# Editing an antibody Fv against the NrdR ATP-cone domain

The target was the ATP-cone domain of the transcriptional repressor NrdR from Prochlorococcus marinus.

Target sequence: ISVLKKDGSRELFNKDKLVTGISRACEKTTFSREAIIDFVDSIESQIIQDSNKDIKSSQIGELILKGLRKENEVAYIRYASVYRKFNGVKD

Starting Fv, with VH and VL each numbered sequentially: VH: QVQLQQSGAELMKPGASVKISCKSTGYTFTDYYMEWIKQRPGHGLEWIGEIDPEKGETNYNEKFKGKATFTADTSSNTAYMQLSSLTFEDSAVYYCARESDPFDSLNLDYWGQGTSVTVSS VL: DIVMTQSPSSLSASLGGRVTITCKASQDIYNAVGWYQHRPGKGPRLLIHYSSNLHPGIPSRFSGGGSGRDYSFNISNLEPEDIATYYCLQGLPPPTFGGGTKLEIK

Predicted complex (target, then binder):
């Protein structure tokens, strides 16, 4: 599965990158590393179910936001804040 | 050209406080996190913490809570780190570094030149 | 805290040669590792991010890889400017550095 980045580049989907990004964005929350790993596995399953070839990075971001809102409200707020800051600035 | 220019070397007494500056040019200061790194001779590098200059939010390594305090002045594009209650263990070179993507591997893409702090009686 | 065990602590190699530096994490770090070059009197320079991604402007003779707990960094076709100390940095909270590798060219 390929991820289409906003700048038009491509990379292979790698759930490890989701683990690292969520871990760093959600630092200072009760969202444990074990819970993050389980959450990322569920996101990967949704991506595989819905998209077999290509998915936009923005679609992955929206899946994470939707899922975090259900799993841990504080983690959701933290992730959304960081995500919107860095996705809103594209050079 | 992104540049991080740090303040000069400091010679300090135990128990004093010191404030190190890191002036940013060549990019939008508020768009990136600023990280602080300690290099003590013979002990490698340690991450002290970070600040979001836009919001003033800080995140400290537990080892440095109460020791280091970060601030940022968006009018001068300058980040600051204050070290309080200095001891001989605070003698080190201190770096500021820009973090380019919080969703990657902590990408410290530009670093200041370092500020030497020497604590001696 | 995740401990990054970097090996070797120093090494010596010939111009045009190849060297390999490793970092082993005390737990899985999911490729969240970068490699940095530190020449005396200067701030460190980012070479590789996220295990294997070459930072823009860095020559392709630098490379990285690995997974899980085991990561490696390679320099091929060694040049005199490569004399430096090299560090790995893992980015999971709290970020931690490897102990460094001092490279000399003989």
């Amino acid at each position: 599965i390929s991820v289409l980045k906003k700048d038009g580049s491509r990379e292979l989907f790698n759930k490890d990158k989701l683990v690292t990004g969520i871990s760093r964005a959600c630092e200072k929350t009760t969202f444990s590393r074990e819970a993050i790993i389980d959450f990322v596995d569920s996101i990967e399953s949704q991506i595989i179910q819905d998209s077999n070839k290509d998915i936009k990075s923005s679609q992955i971001g929206e899946l994470i936001l939707k899922g975090l809102r259900k799993e841990n409200e504080v983690a959701y707020i933290r992730y959304a804040s960081v995500y919107r800051k860095f996705n809103g600035v594209k050079d | 050209q992104v540049q991080l220019q740090q303040s000069g070397a400091e010679l300090m007494k135990p128990g004093a406080s010191v404030k190190i500056s890191c002036k940013s040019t060549g990019y939008t200061f508020t768009d990136y996190y600023m990280e602080w790194i300690k290099q003590r001779p013979g002990h490698g590098l340690e991450w002290i913490g970070e600040i979001d200059p836009e919001k003033g939010e800080t995140n400290y390594n537990e080892k440095f809570k109460g020791k280091a305090t970060f601030t940022a002045d968006t009018s001068s594009n300058t980040a600051y780190m204050q070290l309080s209650s200095l001891t001989f263990e605070d003698s080190a070179v201190y770096y500021c570094a820009r973090e380019s993507d919080p969703f990657d591997s902590l990408n410290l893409d530009y670093w200041g030149q370092g500020t030497s702090v020497t604590v001696s009686s | 805290d995740i401990v990054m065990t970097q090996s070797p602590s120093s090494l010596s190699a010939s111009l045009g040669g190849r060297v390999t530096i490793t970092c082993k994490a005390s737990q899985d770090i999911y490729n969240a590792v970068g490699w940095y070059q530190h020449r005396p009197g200067k701030g460190p320079r980012l070479l590789i991010h996220y295990s294997s991604n070459l930072h823009p402007g860095i020559p392709s003779r630098f490379s990285g890889g690995g997974s899980g707990r085991d990561y490696s960094f390679n320099i091929s076709n060694l040049e005199p400017e490569d004399i430096a100390t090299y560090y790995c940095l893992q980015g999971l909270p709290p970020p931690t550095f490897g102990g460094g590798t001092k490279l000399e060219i003989k």

Every structure and binding outcome described here was computationally predicted, not measured.

## VH Asp52 to Gln

VH Asp52, in CDR-H2, formed a salt bridge with target Lys85. The Gln variant scored far below the parent sequence, and the calculation could not place it reliably on the target. Glutamine is longer and uncharged, so a short acid was probably important beside this lysine.

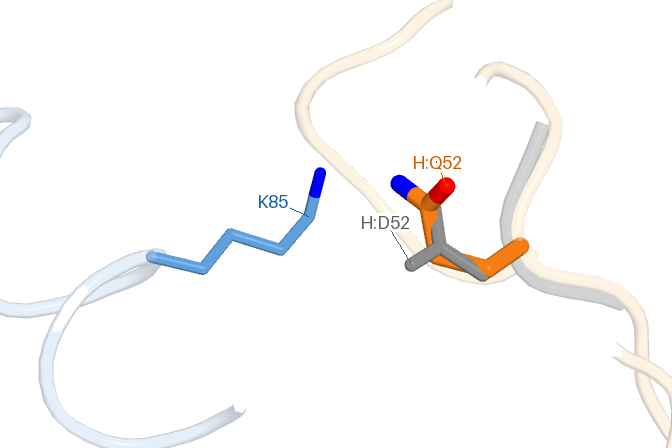
VH Asp52 to Gln near target Lys85, overlaid on the parent's pose, with the old side chain gray, the new one orange and the target blue. Each close-up shows one of several predicted models, with close polar atoms joined by dashes; the text counts only contacts that most of the models share.

## VL Tyr50 to Lys

VL Tyr50, in CDR-L2, lay against target Lys17 and hydrogen-bonded to the backbone of target Asp16 and Lys17. With Lys, the score was essentially unchanged, and the edit was not kept. The new positive charge sat near target Lys17. Meanwhile, VH Glu50 gained a salt bridge to target Arg24 and VH Leu106 lost contact with it, so gains and losses may have balanced.

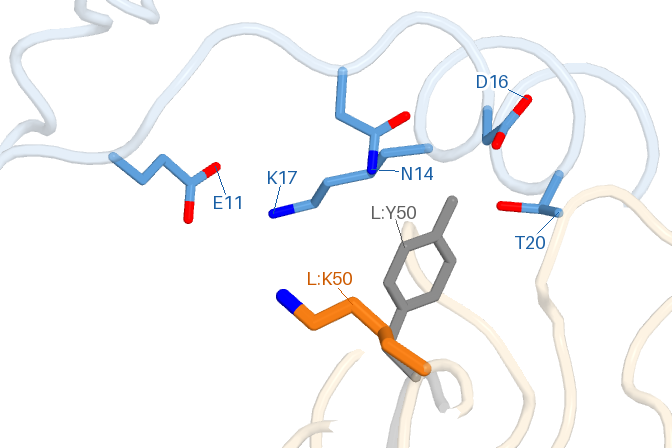
VL Tyr50 to Lys, with target Asp16, Lys17 and Thr20.

## VH Thr30 to Ile

VH Thr30, in CDR-H1, hydrogen-bonded to target Lys85 through the backbone. Ile scored about level with the parent sequence, which stayed in place. The bond survived, as one might expect of a contact that does not use the edited side chain.

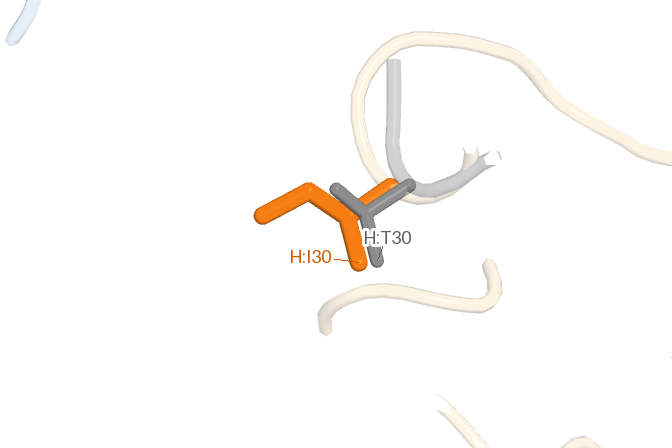
VH Thr30 to Ile, with no target residue near enough to be drawn.

## VL Tyr50 to Arg

VL Tyr50, still in place against target Asp16 and Lys17, was next replaced by Arg. The calculation favored this variant, and it became the parent sequence. Arg lay against target Lys17 without the tyrosine's hydrogen bonds, and VH Asp104 lost its salt bridge to that lysine. These contacts do not explain the gain, though arginine's flat guanidinium group may fit here better than lysine's small tip.

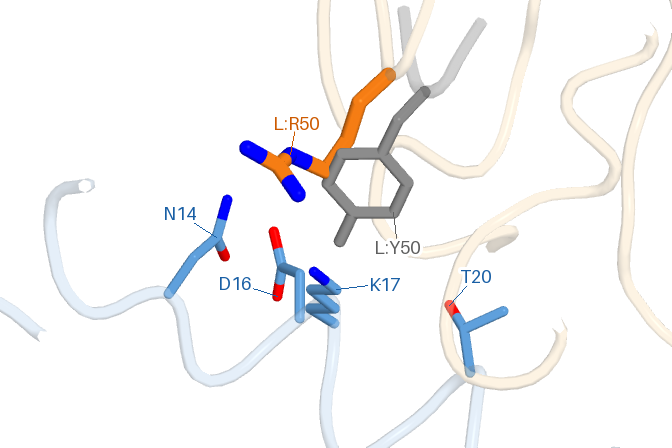
VL Tyr50 to Arg, with target Asp16, Lys17 and Thr20.

## VL Pro93 to Ser

VL Pro93, in CDR-L3, nestled against target Ser23, Arg24 and Glu27. Ser was strongly disfavored by the calculation. It hydrogen-bonded to target Glu27 but left the other residues. The backbone bonds of VH Asp101 and Asp104 to target Arg24 also disappeared, as did the bond from VL Gln27 to target Arg33. The rigid proline probably both filled this spot and held the loop in shape.

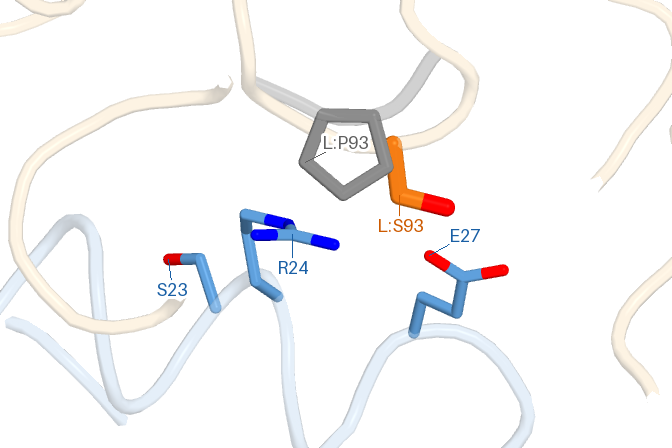
VL Pro93 to Ser, with target Ser23, Arg24 and Glu27.

## VH Asp101 to Ser

In the parent sequence, VH Asp101 of CDR-H3 made a salt bridge with target Lys17 and a backbone hydrogen bond to target Arg24. Ser made no appreciable difference and was not carried forward. The backbone bond remained while the salt bridge vanished, suggesting that this charge pair contributed little.

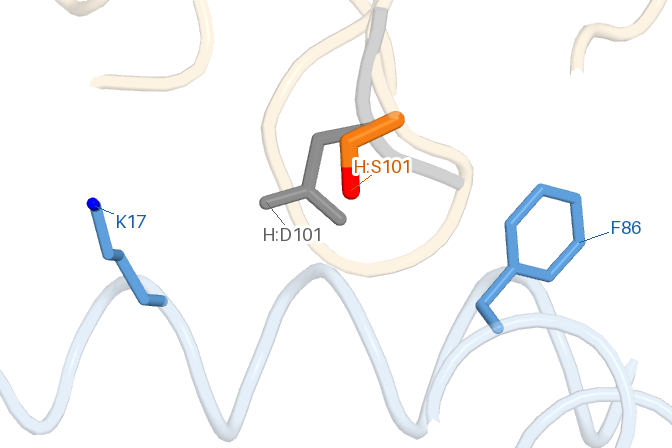
VH Asp101 to Ser, with target Lys17 and Phe86.

## VH Pro102 to Phe

VH Pro102, in CDR-H3, touched target Val82 and Phe86 and made a backbone hydrogen bond to target Arg24. The Phe variant scored above the parent sequence and replaced it. The ring kept those contacts and also reached target Ala25 and pressed against Arg24, probably filling a largely hydrophobic space between helices.

Neighboring contacts shifted too. Target Arg24 gained a salt bridge with VH Glu35 and packing from VH Glu99, but lost its backbone bonds with VH Asp101 and Asp104. VH Asp104 now made a backbone bond with target Thr20.

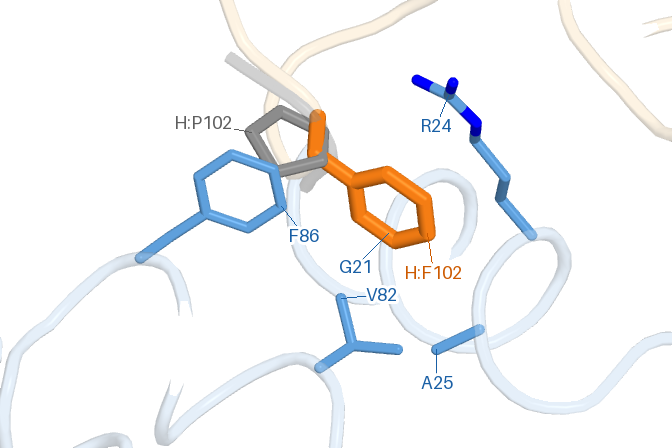
VH Pro102 to Phe, with target Arg24, Ala25, Val82 and Phe86.

## VL Arg50 to Lys

By now VL Arg50 both lay against target Lys17 and hydrogen-bonded to target Thr20. Lys scored below it, so Arg stayed. The lysine only grazed target Glu11, and the bond between VH Asp104 and target Thr20 was lost. Since both residues are positive, arginine's advantage probably came from its shape and hydrogen bonding.

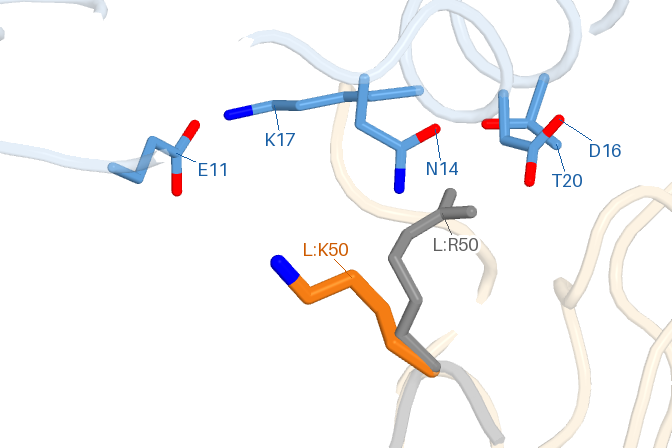
VL Arg50 to Lys, with target Glu11, Lys17 and Thr20.

## VL Tyr30 to Leu

VL Tyr30, in CDR-L1, covered target Asp16, Val19 and Ile37. The calculation disfavored Leu, which still touched Asp16 and Val19 but fell short of Ile37. VL Asp28 gained a backbone bond to target Arg33, while VH Asp104 lost its bond to target Thr20 and VL Pro93 left target Arg24. Leucine was probably too small to span the patch.

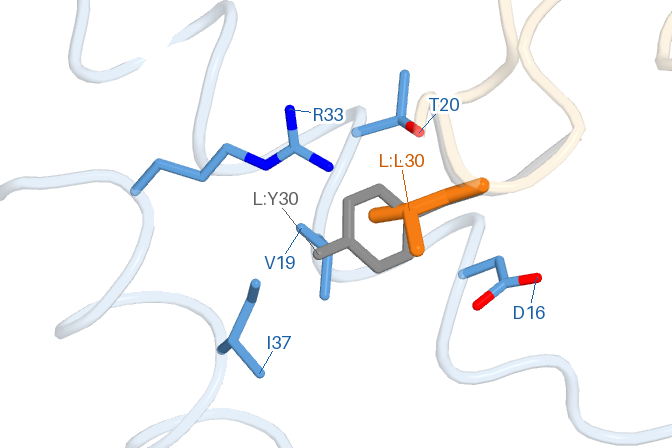
VL Tyr30 to Leu, with target Asp16, Val19 and Ile37.

## VL Ala32 to Leu

VL Ala32, in CDR-L1, rested on target Thr20. The Leu variant fell far below the parent sequence and yielded no dependable model of the complex. A likely reason is that a methyl group already filled the space against the helix, leaving no room for a branched side chain.

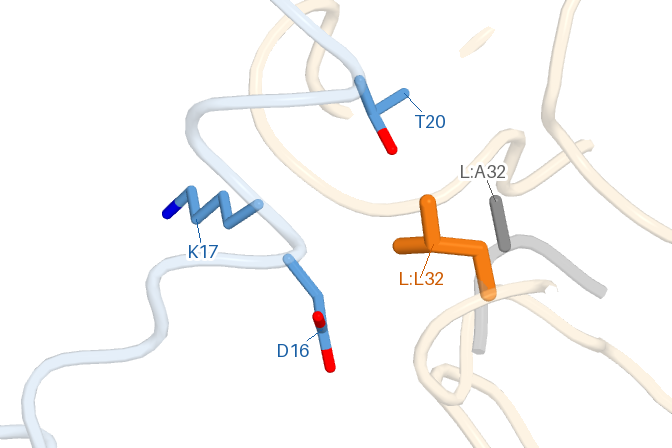
VL Ala32 to Leu, with target Asp16, Lys17 and Thr20.

## VH Tyr33 to Asp

VH Tyr33, in CDR-H1, leaned on target Lys85 and Phe86. Asp was heavily disfavored. It formed a salt bridge with target Arg24 but gave up the ring's packing. That arginine already had acidic partners, so another probably could not compensate for the lost nonpolar surface.

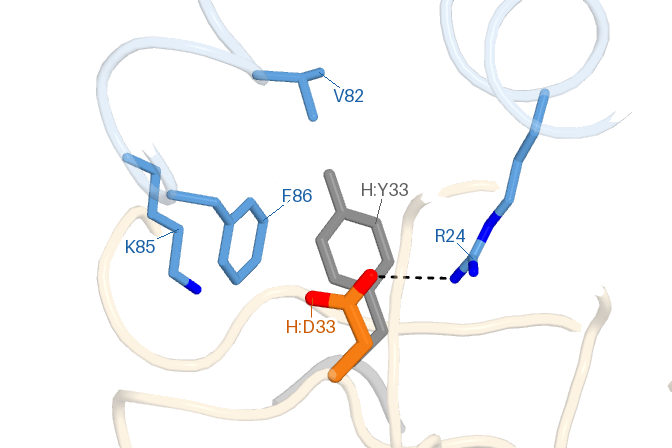
VH Tyr33 to Asp, with target Arg24, Lys85 and Phe86.

## VL Asn31 to Thr

VL Asn31, in CDR-L1, hydrogen-bonded to target Asp16. Thr left the score roughly where it was and was not adopted. It merely brushed target Asn14 and Asp16, while VH Glu54 gained a salt bridge to target Lys90. The original bond was either minor or offset by the new pairing.

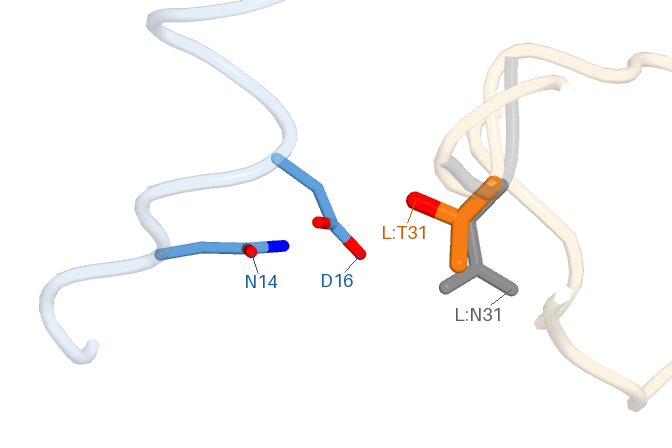
VL Asn31 to Thr, with target Asn14 and Asp16.

## VL Pro93 to Phe

VL Pro93 still sat against target Ser23, Arg24 and Glu27. Phe scored below the parent sequence, and of those residues it touched only Glu27. As with Ser, contact with the helix was lost, suggesting that proline's compact shape and backbone constraint mattered more than hydrophobic bulk.

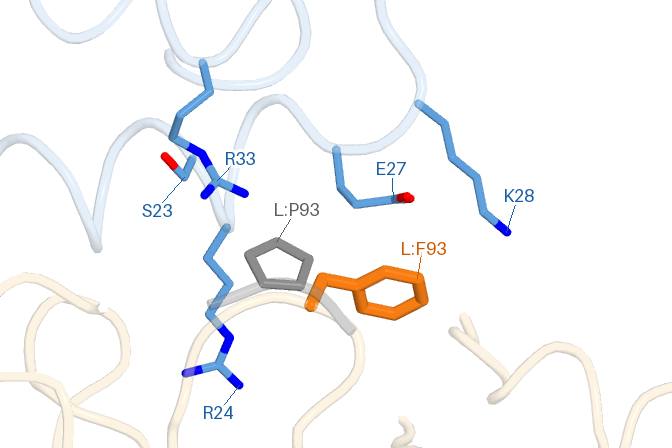
VL Pro93 to Phe, with target Ser23, Arg24 and Glu27.

## VH Tyr33 to Phe

This edit removed only the hydroxyl from VH Tyr33, whose ring lay on target Lys85 and Phe86. The calculation had no clear preference, so Tyr remained. Phe packed on the same residues. Together with the Asp result, this pointed to the ring as the useful part.

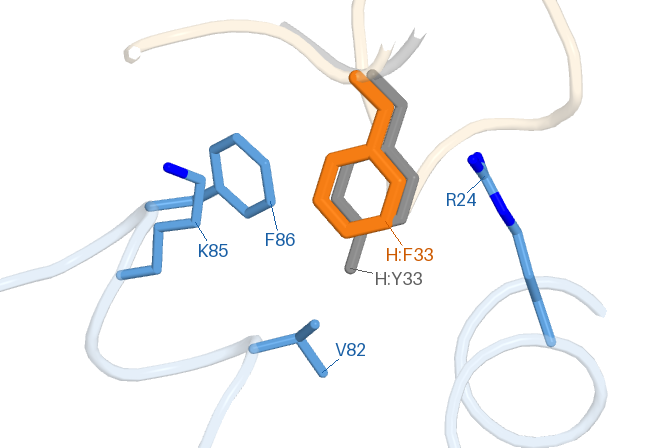
VH Tyr33 to Phe, with target Lys85 and Phe86.

## VL Arg50 to Pro

VL Arg50 still contacted target Lys17 and Thr20. With Pro, the variant scored far below the parent sequence. Proline made no lasting contact with the target, and VH Asp104 traded its bond with target Thr20 for a salt bridge with target Lys17. Proline lacks the reach of the other residues tried here and may also have distorted CDR-L2.

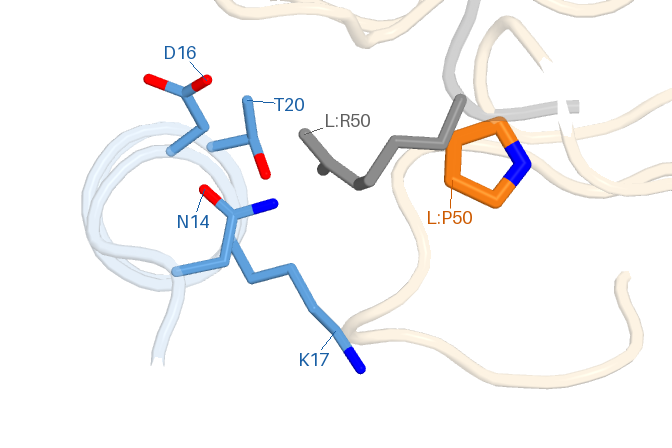
VL Arg50 to Pro, with target Lys17 and Thr20.

## VH Phe102 to Tyr

VH Phe102 packed against target Arg24, Ala25, Val82 and Phe86 and made a backbone bond to Arg24. Tyr scored on a par with it, and Phe was retained. All those contacts persisted, so the site apparently accommodated a hydroxyl without gaining from it.

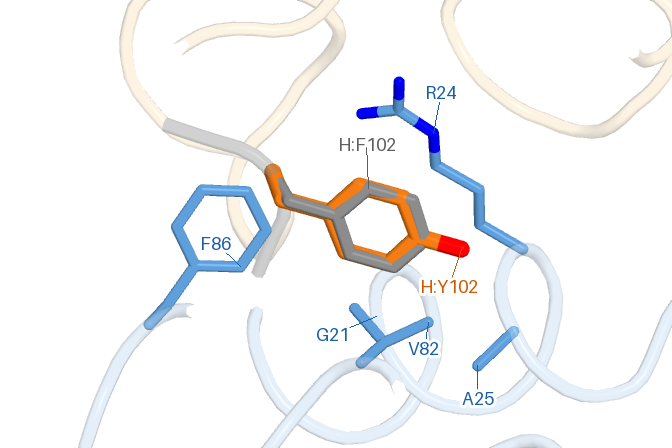
VH Phe102 to Tyr, with target Arg24, Ala25, Val82 and Phe86.

## The final design

The best design carried VL Tyr50 to Arg and VH Pro102 to Phe. It scored far above the starting Fv, and its interface was predicted with confidence.

Final sequence: VH: QVQLQQSGAELMKPGASVKISCKSTGYTFTDYYMEWIKQRPGHGLEWIGEIDPEKGETNYNEKFKGKATFTADTSSNTAYMQLSSLTFEDSAVYYCARESDFFDSLNLDYWGQGTSVTVSS VL: DIVMTQSPSSLSASLGGRVTITCKASQDIYNAVGWYQHRPGKGPRLLIHRSSNLHPGIPSRFSGGGSGRDYSFNISNLEPEDIATYYCLQGLPPPTFGGGTKLEIK

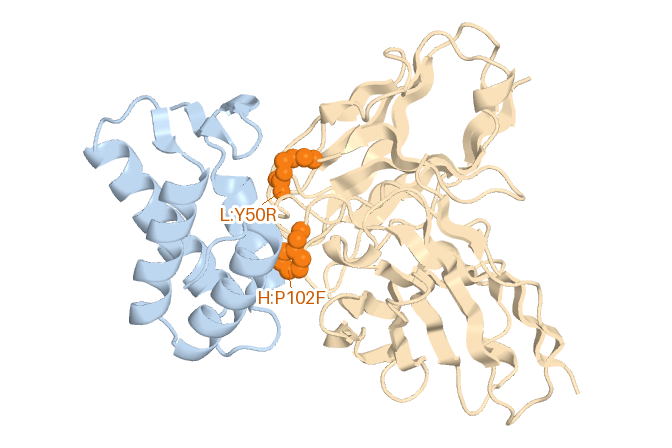
The final complex, with the target pale blue, the binder pale orange and the side chains that differ from the start as orange spheres.

## What this target wants from a binder

The predictions favor aromatic rings against the helical surface around target Ala25, Val82 and Phe86. Phe or Tyr served at both VH 102 and VH 33. VH Phe103 also packed there, reaching target Gly21, Tyr79 and Tyr83, but was never edited.

They also favor acids facing the target's basic residues, particularly VH Asp52 at target Lys85. In the final model, VH Glu54 shared that lysine, and VH Glu35, Glu50 and Glu99 paired with target Arg24, although these glutamates went untested.

Along the helix from target Asp16 to Arg24, the predictions favor a close fit: Tyr at VL 30, a small residue at VL 32, Arg at VL 50 and Pro at VL 93. VH 30, VH 101 and VL 31 tolerated the substitutions tried.

The changes to avoid, by these predictions, are neutralizing VH Asp52, crowding target Thr20, shortening VL 30 or VL 50, and trading well-fitted packing for a new polar contact, as happened at VH 33 and VL 93.